Designing a minibinder against ribonuclease VapC

A methionine on the last helix of ribonuclease VapC, from Thermaceae, offers a flexible, greasy side chain around which several residues of an 83-residue minibinder gather.

Target sequence: MPPSPVRLRRLFLDANVLFAACWQEGRARALLELAPKAKVLLLTSPHALEEARRNLEAKRPEALDCLQGIRGRVQTVPEAPTALVRKALAGGLPLKDAPILAAAWSAGAEALVTGDRRHFGHLMGRRVRGLWVVSLAEALAGVMDLLEGKG

Starting binder: KKKFSRKRSAELLEAFFRKFKKFKKEAKKGGGGPSKKKAKKIFNEYLKGFSKEVRKVLLRIFLDFLDEVEEEEAEEEEEEEKQ

That methionine is the target's M144. At the start it touches the binder's S9 and L13 from helix 1, F50 from a loop, and V54 from helix 3. Helix 3 also runs along the target's R29 to K37 stretch. Every structure and outcome here is a computed estimate, and nothing has been measured. Each mutant is built on, and compared with, the best design so far, called the working design. All mutations are in the binder.

1. Is the V54T mutant predicted to bind more tightly or more loosely than the starting design? Result: More loosely. V54 rests against the target's L34 and M144. Threonine keeps the M144 contact and hydrogen-bonds to the target's E148, but loses L34. Since the two side chains are similar in shape, the likely cost is putting a hydroxyl into a greasy patch. V54 stays.

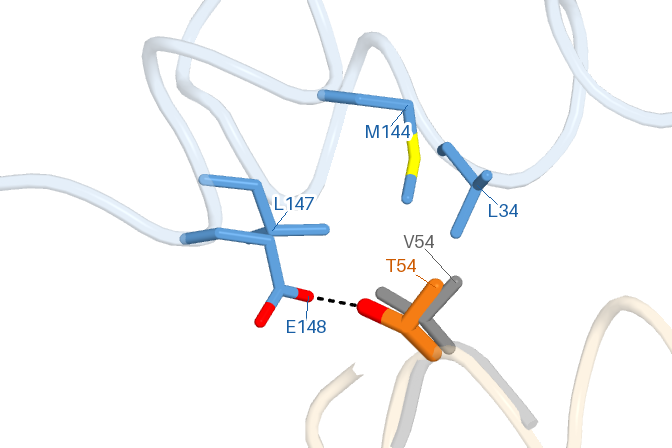
V54T beside the target's L34, M144, L147 and E148, with the old side chain in gray, the new one in orange and target residues in blue. Each close-up shows one of several predicted models, with close polar atoms joined by dashes; some don't hold up in repeat predictions, and the text doesn't count them.

2. Does F20Y compromise predicted binding? Result: Yes. F20, in helix 1, only grazes the target's G26, and tyrosine makes no lasting contact. The binder shifts, and its S9, L13 and V54 lose contacts with the target's D145, A141 and L34, respectively. The added hydroxyl may disturb how the helix sits. F20 stays.

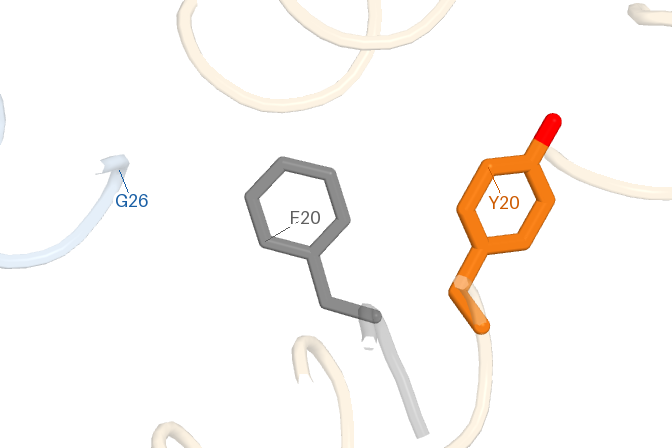
F20Y near the target's G26.

3. Should S9F be considered a gain in modelled binding? Result: No, it is a loss. Phenylalanine still touches the target's M144 but cannot make serine's hydrogen bond to D145. The binder's R6 and A10 find new contacts in a shifted pose, while its L13 comes off the target's L140, A141 and M144. The ring probably props helix 1 away from the surface. S9 stays.

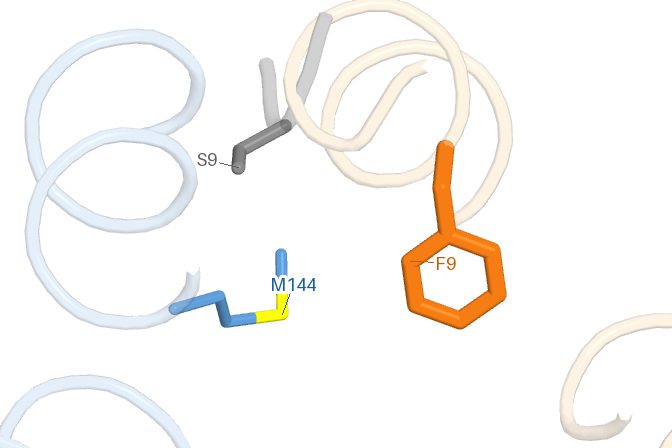
S9F near the target's M144, with the old binder laid onto the new pose.

4. How does F17M/I61V/V69T look for predicted binding? Result: Promising, as it improves. M17 keeps the target's R27 but gives up G26 and L140. V61, in helix 3, trades the target's A30 for G26 while keeping R29, and loop position 69 stays off the target. The binder resettles, bringing its F62 onto G26 and shedding some contacts, including that of V54 with the target's L34. Smaller side chains may allow a closer fit, but no one mutation can be credited. This mutant becomes the working design.

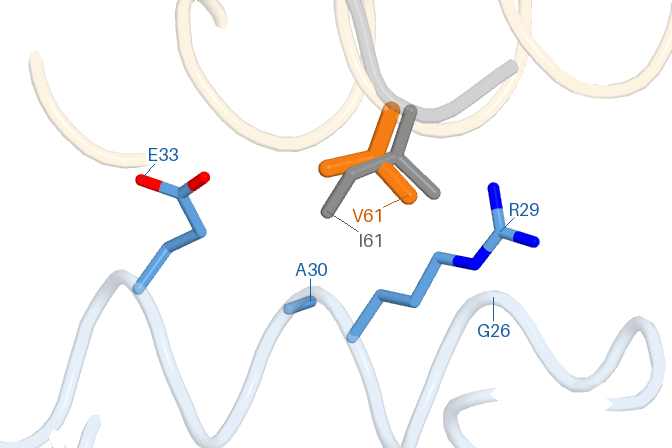
I61V beside the target's G26, R29, A30 and E33.

5. Up, down or flat: where does A10H send predicted binding? Result: Flat. A10, in helix 1, just brushes the target's A141. Histidine lies against both A141 and E138 as the pose adjusts, so more contact need not mean a better design. The mutation is not kept.

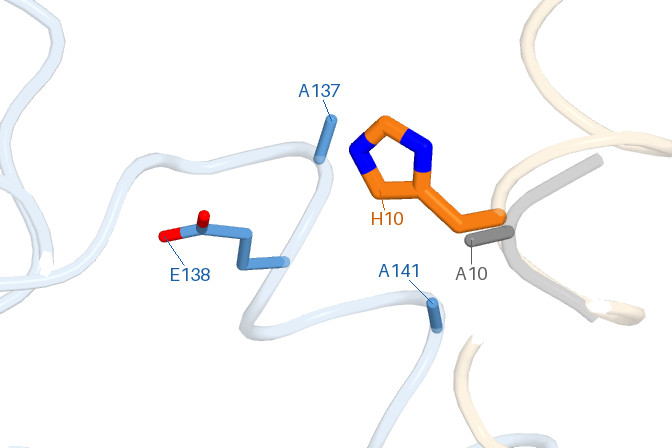
A10H beside the target's A137, E138 and A141.

6. Is S9K/K28R/V54T expected to hurt binding? Result: Yes, badly. In the working design, S9 sits against the target's A141 and M144 and hydrogen-bonds to D145, V54 touches M144, and K28 is off the interface. The mutant cannot be placed reliably, so its contacts are unknown. Disturbing M144's neighbors on both helices is a plausible cause. The working design stands.

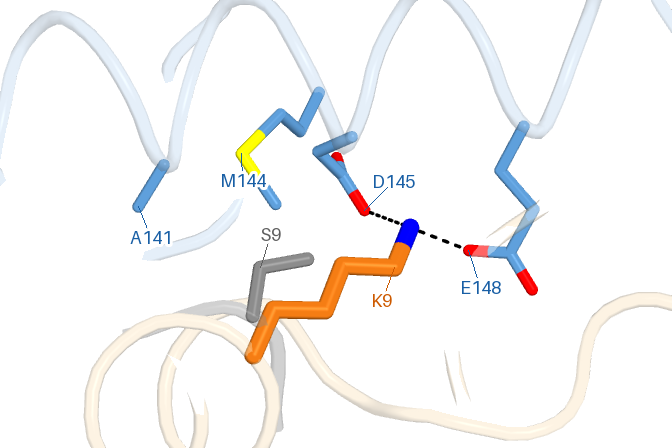
S9K near the target's A141, M144, D145 and E148.

7. Is R6Y/S9F a tighter or a looser binder in the prediction? Result: Far looser. R6, in the N-terminal loop, only skims the target's D145, while S9 hydrogen-bonds to it. No trustworthy pose emerges for the mutant. Replacing both polar residues with rings probably suits this acidic spot poorly, in line with the earlier S9F result. Neither mutation is kept.

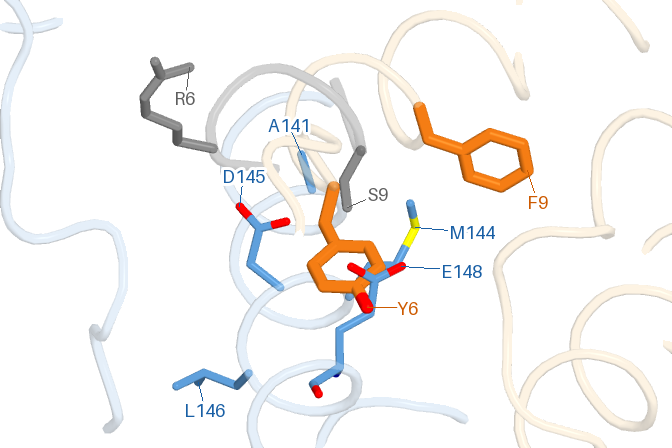
R6Y/S9F near the target's A141, M144, D145 and E148, with the mutant laid onto the earlier design's pose.

8. Does K28R compromise modelled binding? Result: No, it is essentially unchanged. Neither lysine nor arginine holds on to the target from this spot in helix 1, and the charge is conserved. This suggests that mutant 6 suffered mainly from its other mutations. K28 stays.

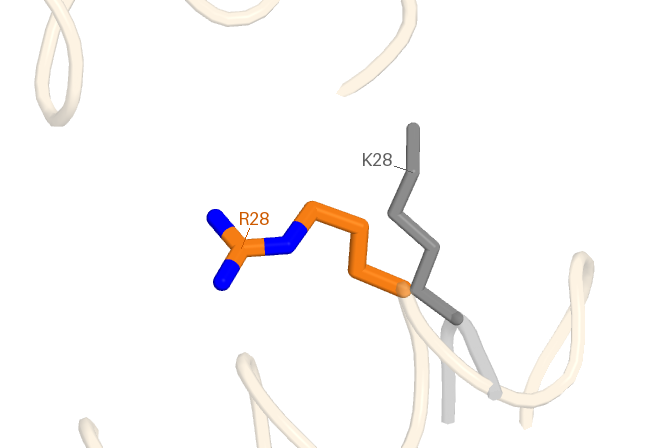
K28R, with no target residue close enough to be drawn.

9. Should S9K/L12G count as a predicted gain of binding? Result: No, it is a large loss. K9 forms salt bridges with the target's D145 and E148, but abandons serine's snug place against A141 and M144. The pose moves, bringing the binder's S51 to E148 and taking its E53 off the target's K37. Position 12 has no steady target contact, though glycine there could weaken helix 1. Either mutation may be responsible, and both are dropped.

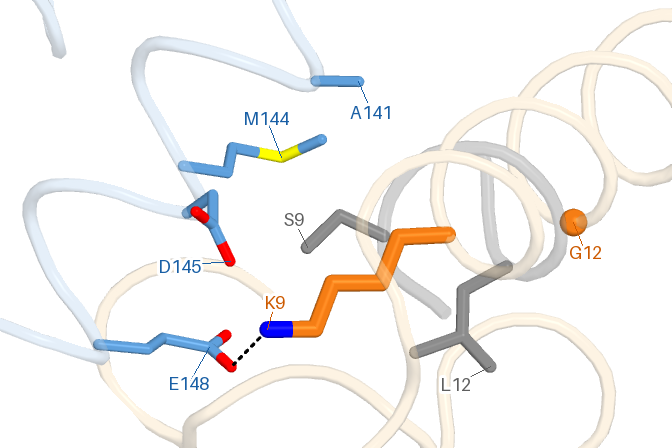
S9K/L12G near the target's A141, M144, D145 and E148.

10. How does V54T/E77A look for computed binding? Result: Very poor, with a steep decline. T54 again touches the target's M144 and hydrogen-bonds to E148, while position 77, in helix 4, stays clear of the target. The shifted binder gains polar contacts through S51 and E53, but its S9 leaves the target's A141. The direction agrees with V54T alone, although the contacts do not explain the size of the drop. The working design stands.

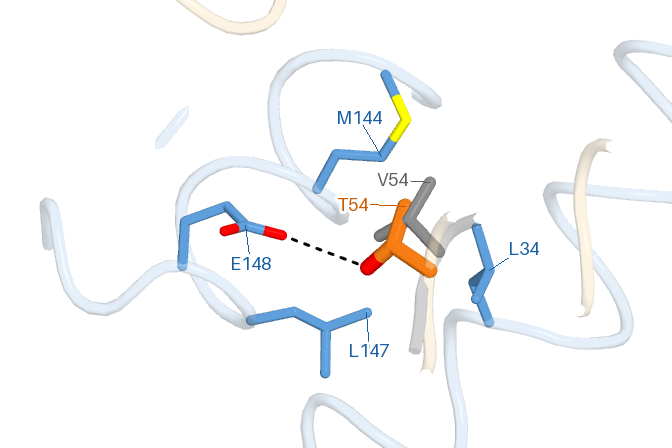
V54T beside the target's L34, M144, L147 and E148.

11. Does L13E/F62I move predicted binding up, down or not at all? Result: Sharply down. L13 nestles among the target's R27, A137 and L140, and F62 covers G26. The mutant has no dependable pose. Burying a glutamate's charge on a largely nonpolar patch is probably costly, and losing the ring at 62 may add to it. Neither mutation is kept.

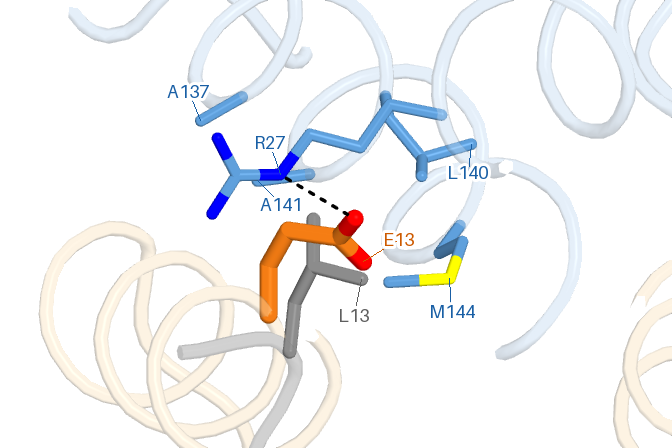
L13E near the target's R27, A137, L140, A141 and M144.

12. Does M17G/F62L hurt predicted binding? Result: Yes, severely. M17 and F62 lie on the target's neighboring R27 and G26, and with both trimmed the binder's placement becomes uncertain. Glycine can expose backbone that a broad ring covers well, which may be why F62 suits G26. Removing the side chain at 17 could also loosen helix 1. Both mutations are discarded.

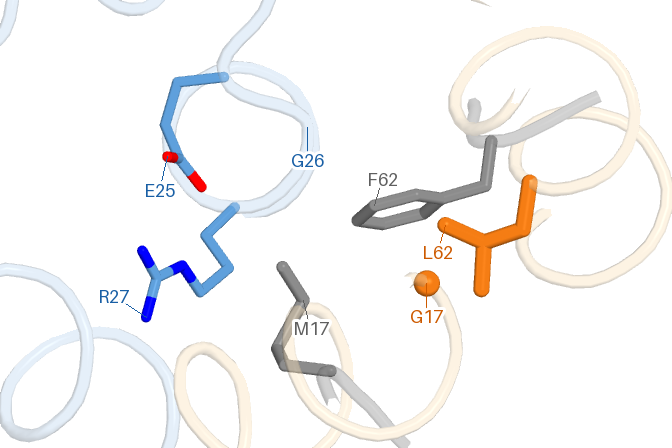
M17G/F62L near the target's E25, G26 and R27, with the mutant laid onto the earlier design's pose.

13. Is L58F expected to bind more tightly or more loosely? Result: More tightly. L58, in helix 3, hardly reaches the target's A30, whereas phenylalanine spans A30, L34 and L140. The binder's V54 also regains L34, and its V57 meets A30. The ring appears to fill a hydrophobic hollow between two target helices. As the only mutation, it earns the credit, and this mutant becomes the working design.

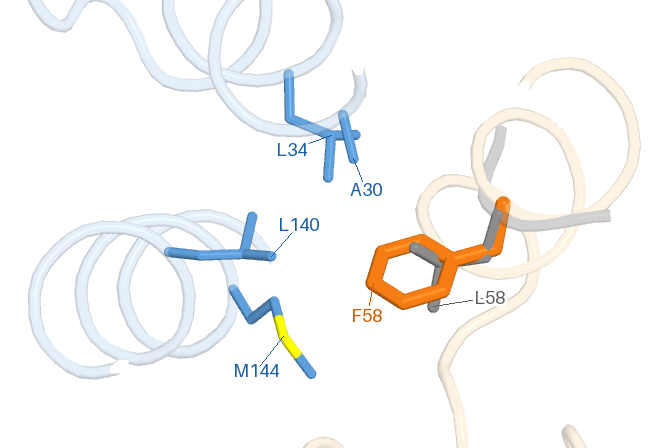
L58F beside the target's A30, L34, L140 and M144.

14. Does F50L/L66V compromise computed binding? Result: Yes, greatly. F50 leans on the target's M144, a contact leucine does not keep. Position 66, in helix 3, is off the interface either way. As the pose shifts, the binder's F58 loses the target's L34, and its F65 loses Q24 and E25. The ring at 50 may brace the interface, though L66V could also disturb the fold. Neither mutation is kept.

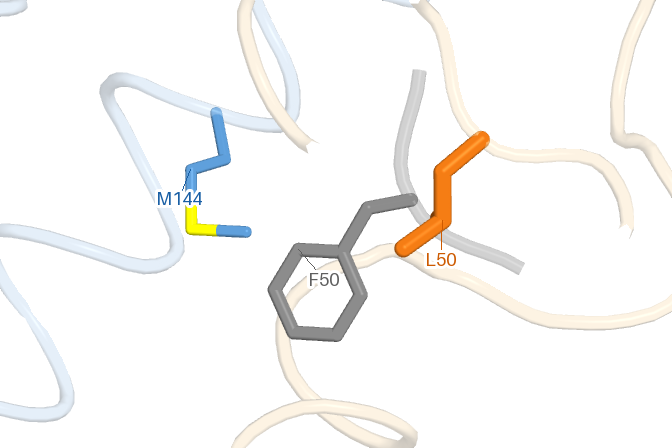
F50L near the target's M144.

15. Should S9N/M17G be considered a predicted gain? Result: No, it loses ground. N9 keeps serine's contacts with the target's A141 and M144, but G17 scarcely reaches R27. In the altered pose, the binder's R6 touches A141 and hydrogen-bonds to the backbone of the target's S4 and V6, evidently without making up the difference. The missing methionine is a likely cause, but it is not tested alone. The working design stands.

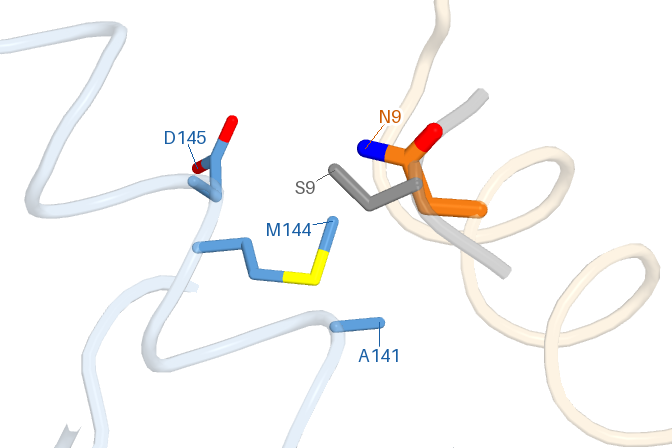
S9N beside the target's A141, M144 and D145.

16. How does K2P/E81G look for modelled binding? Result: Favorable, as it improves. K2 has no steady partner, while P2 rests on the target's W132. The pose shifts so that the binder's K3 makes a backbone-to-backbone hydrogen bond with the target's V6, and its F4 settles on V6 and L8. S9 gives up the target's A141 and M144. Proline may stiffen the N-terminal loop while offering the tryptophan a nonpolar ring. Position 81 stays away from the target, but its share cannot be separated. Both mutations are kept.

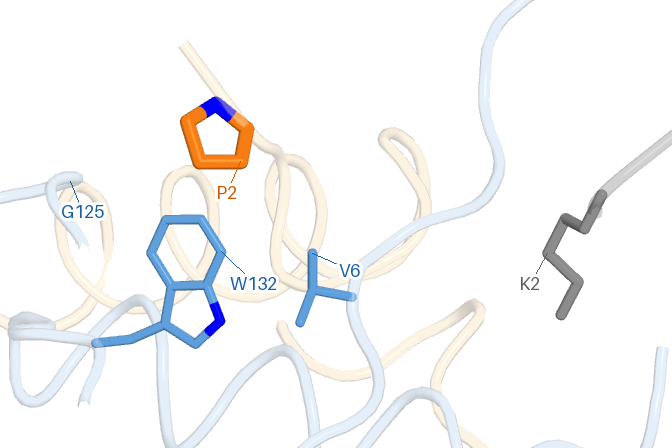
K2P near the target's V6, G125 and W132, with the old binder laid onto the new pose.

The best design overall is mutant 16, carrying K2P/F17M/L58F/I61V/V69T/E81G. It is predicted to bind far better than the start, and its interface is modelled with confidence.

Final binder: KPKFSRKRSAELLEAFMRKFKKFKKEAKKGGGGPSKKKAKKIFNEYLKGFSKEVRKVFLRVFLDFLDETEEEEAEEEEEEGKQ

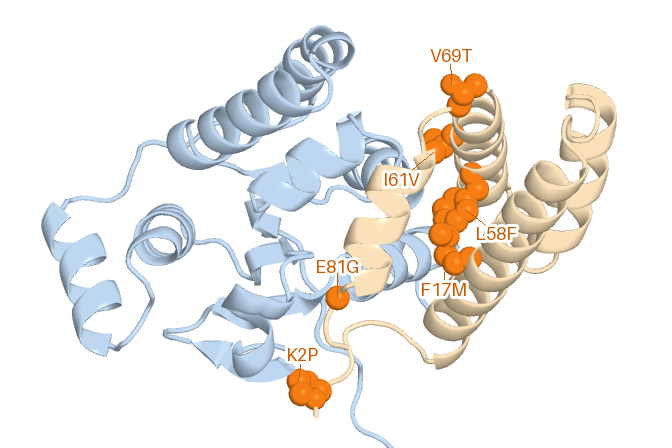
The final complex, with the target in pale blue, the binder in pale orange and side chains that differ from the start as orange spheres.

What does this target want from a binder? The predictions favor a hydrophobic center, with the binder's L13, F50, V54 and F58 covering the target's A30, L34, L140 and M144. Phenylalanine at 58 is the clearest single improvement. They also favor M17, V61 and F62 around the target's G26 and R27, and an N-terminal loop that lays P2 and F4 on W132, though the evidence for these comes from combined mutations.

At the rim, the favored design pairs the binder's small, polar S9 with the target's D145. Its R6, R8, E53, R60 and E68 form salt bridges with the target's D145, E148, K37, E33 and R29, respectively.

The predictions argue against a bulky ring at binder position 9 and an added hydroxyl at 20 or 54. Less directly, they discourage charge at 9 or 13, glycine in helix 1, and smaller side chains at 50 or 62. Above all, they favor keeping the nonpolar packing over trading it for a new hydrogen bond or salt bridge.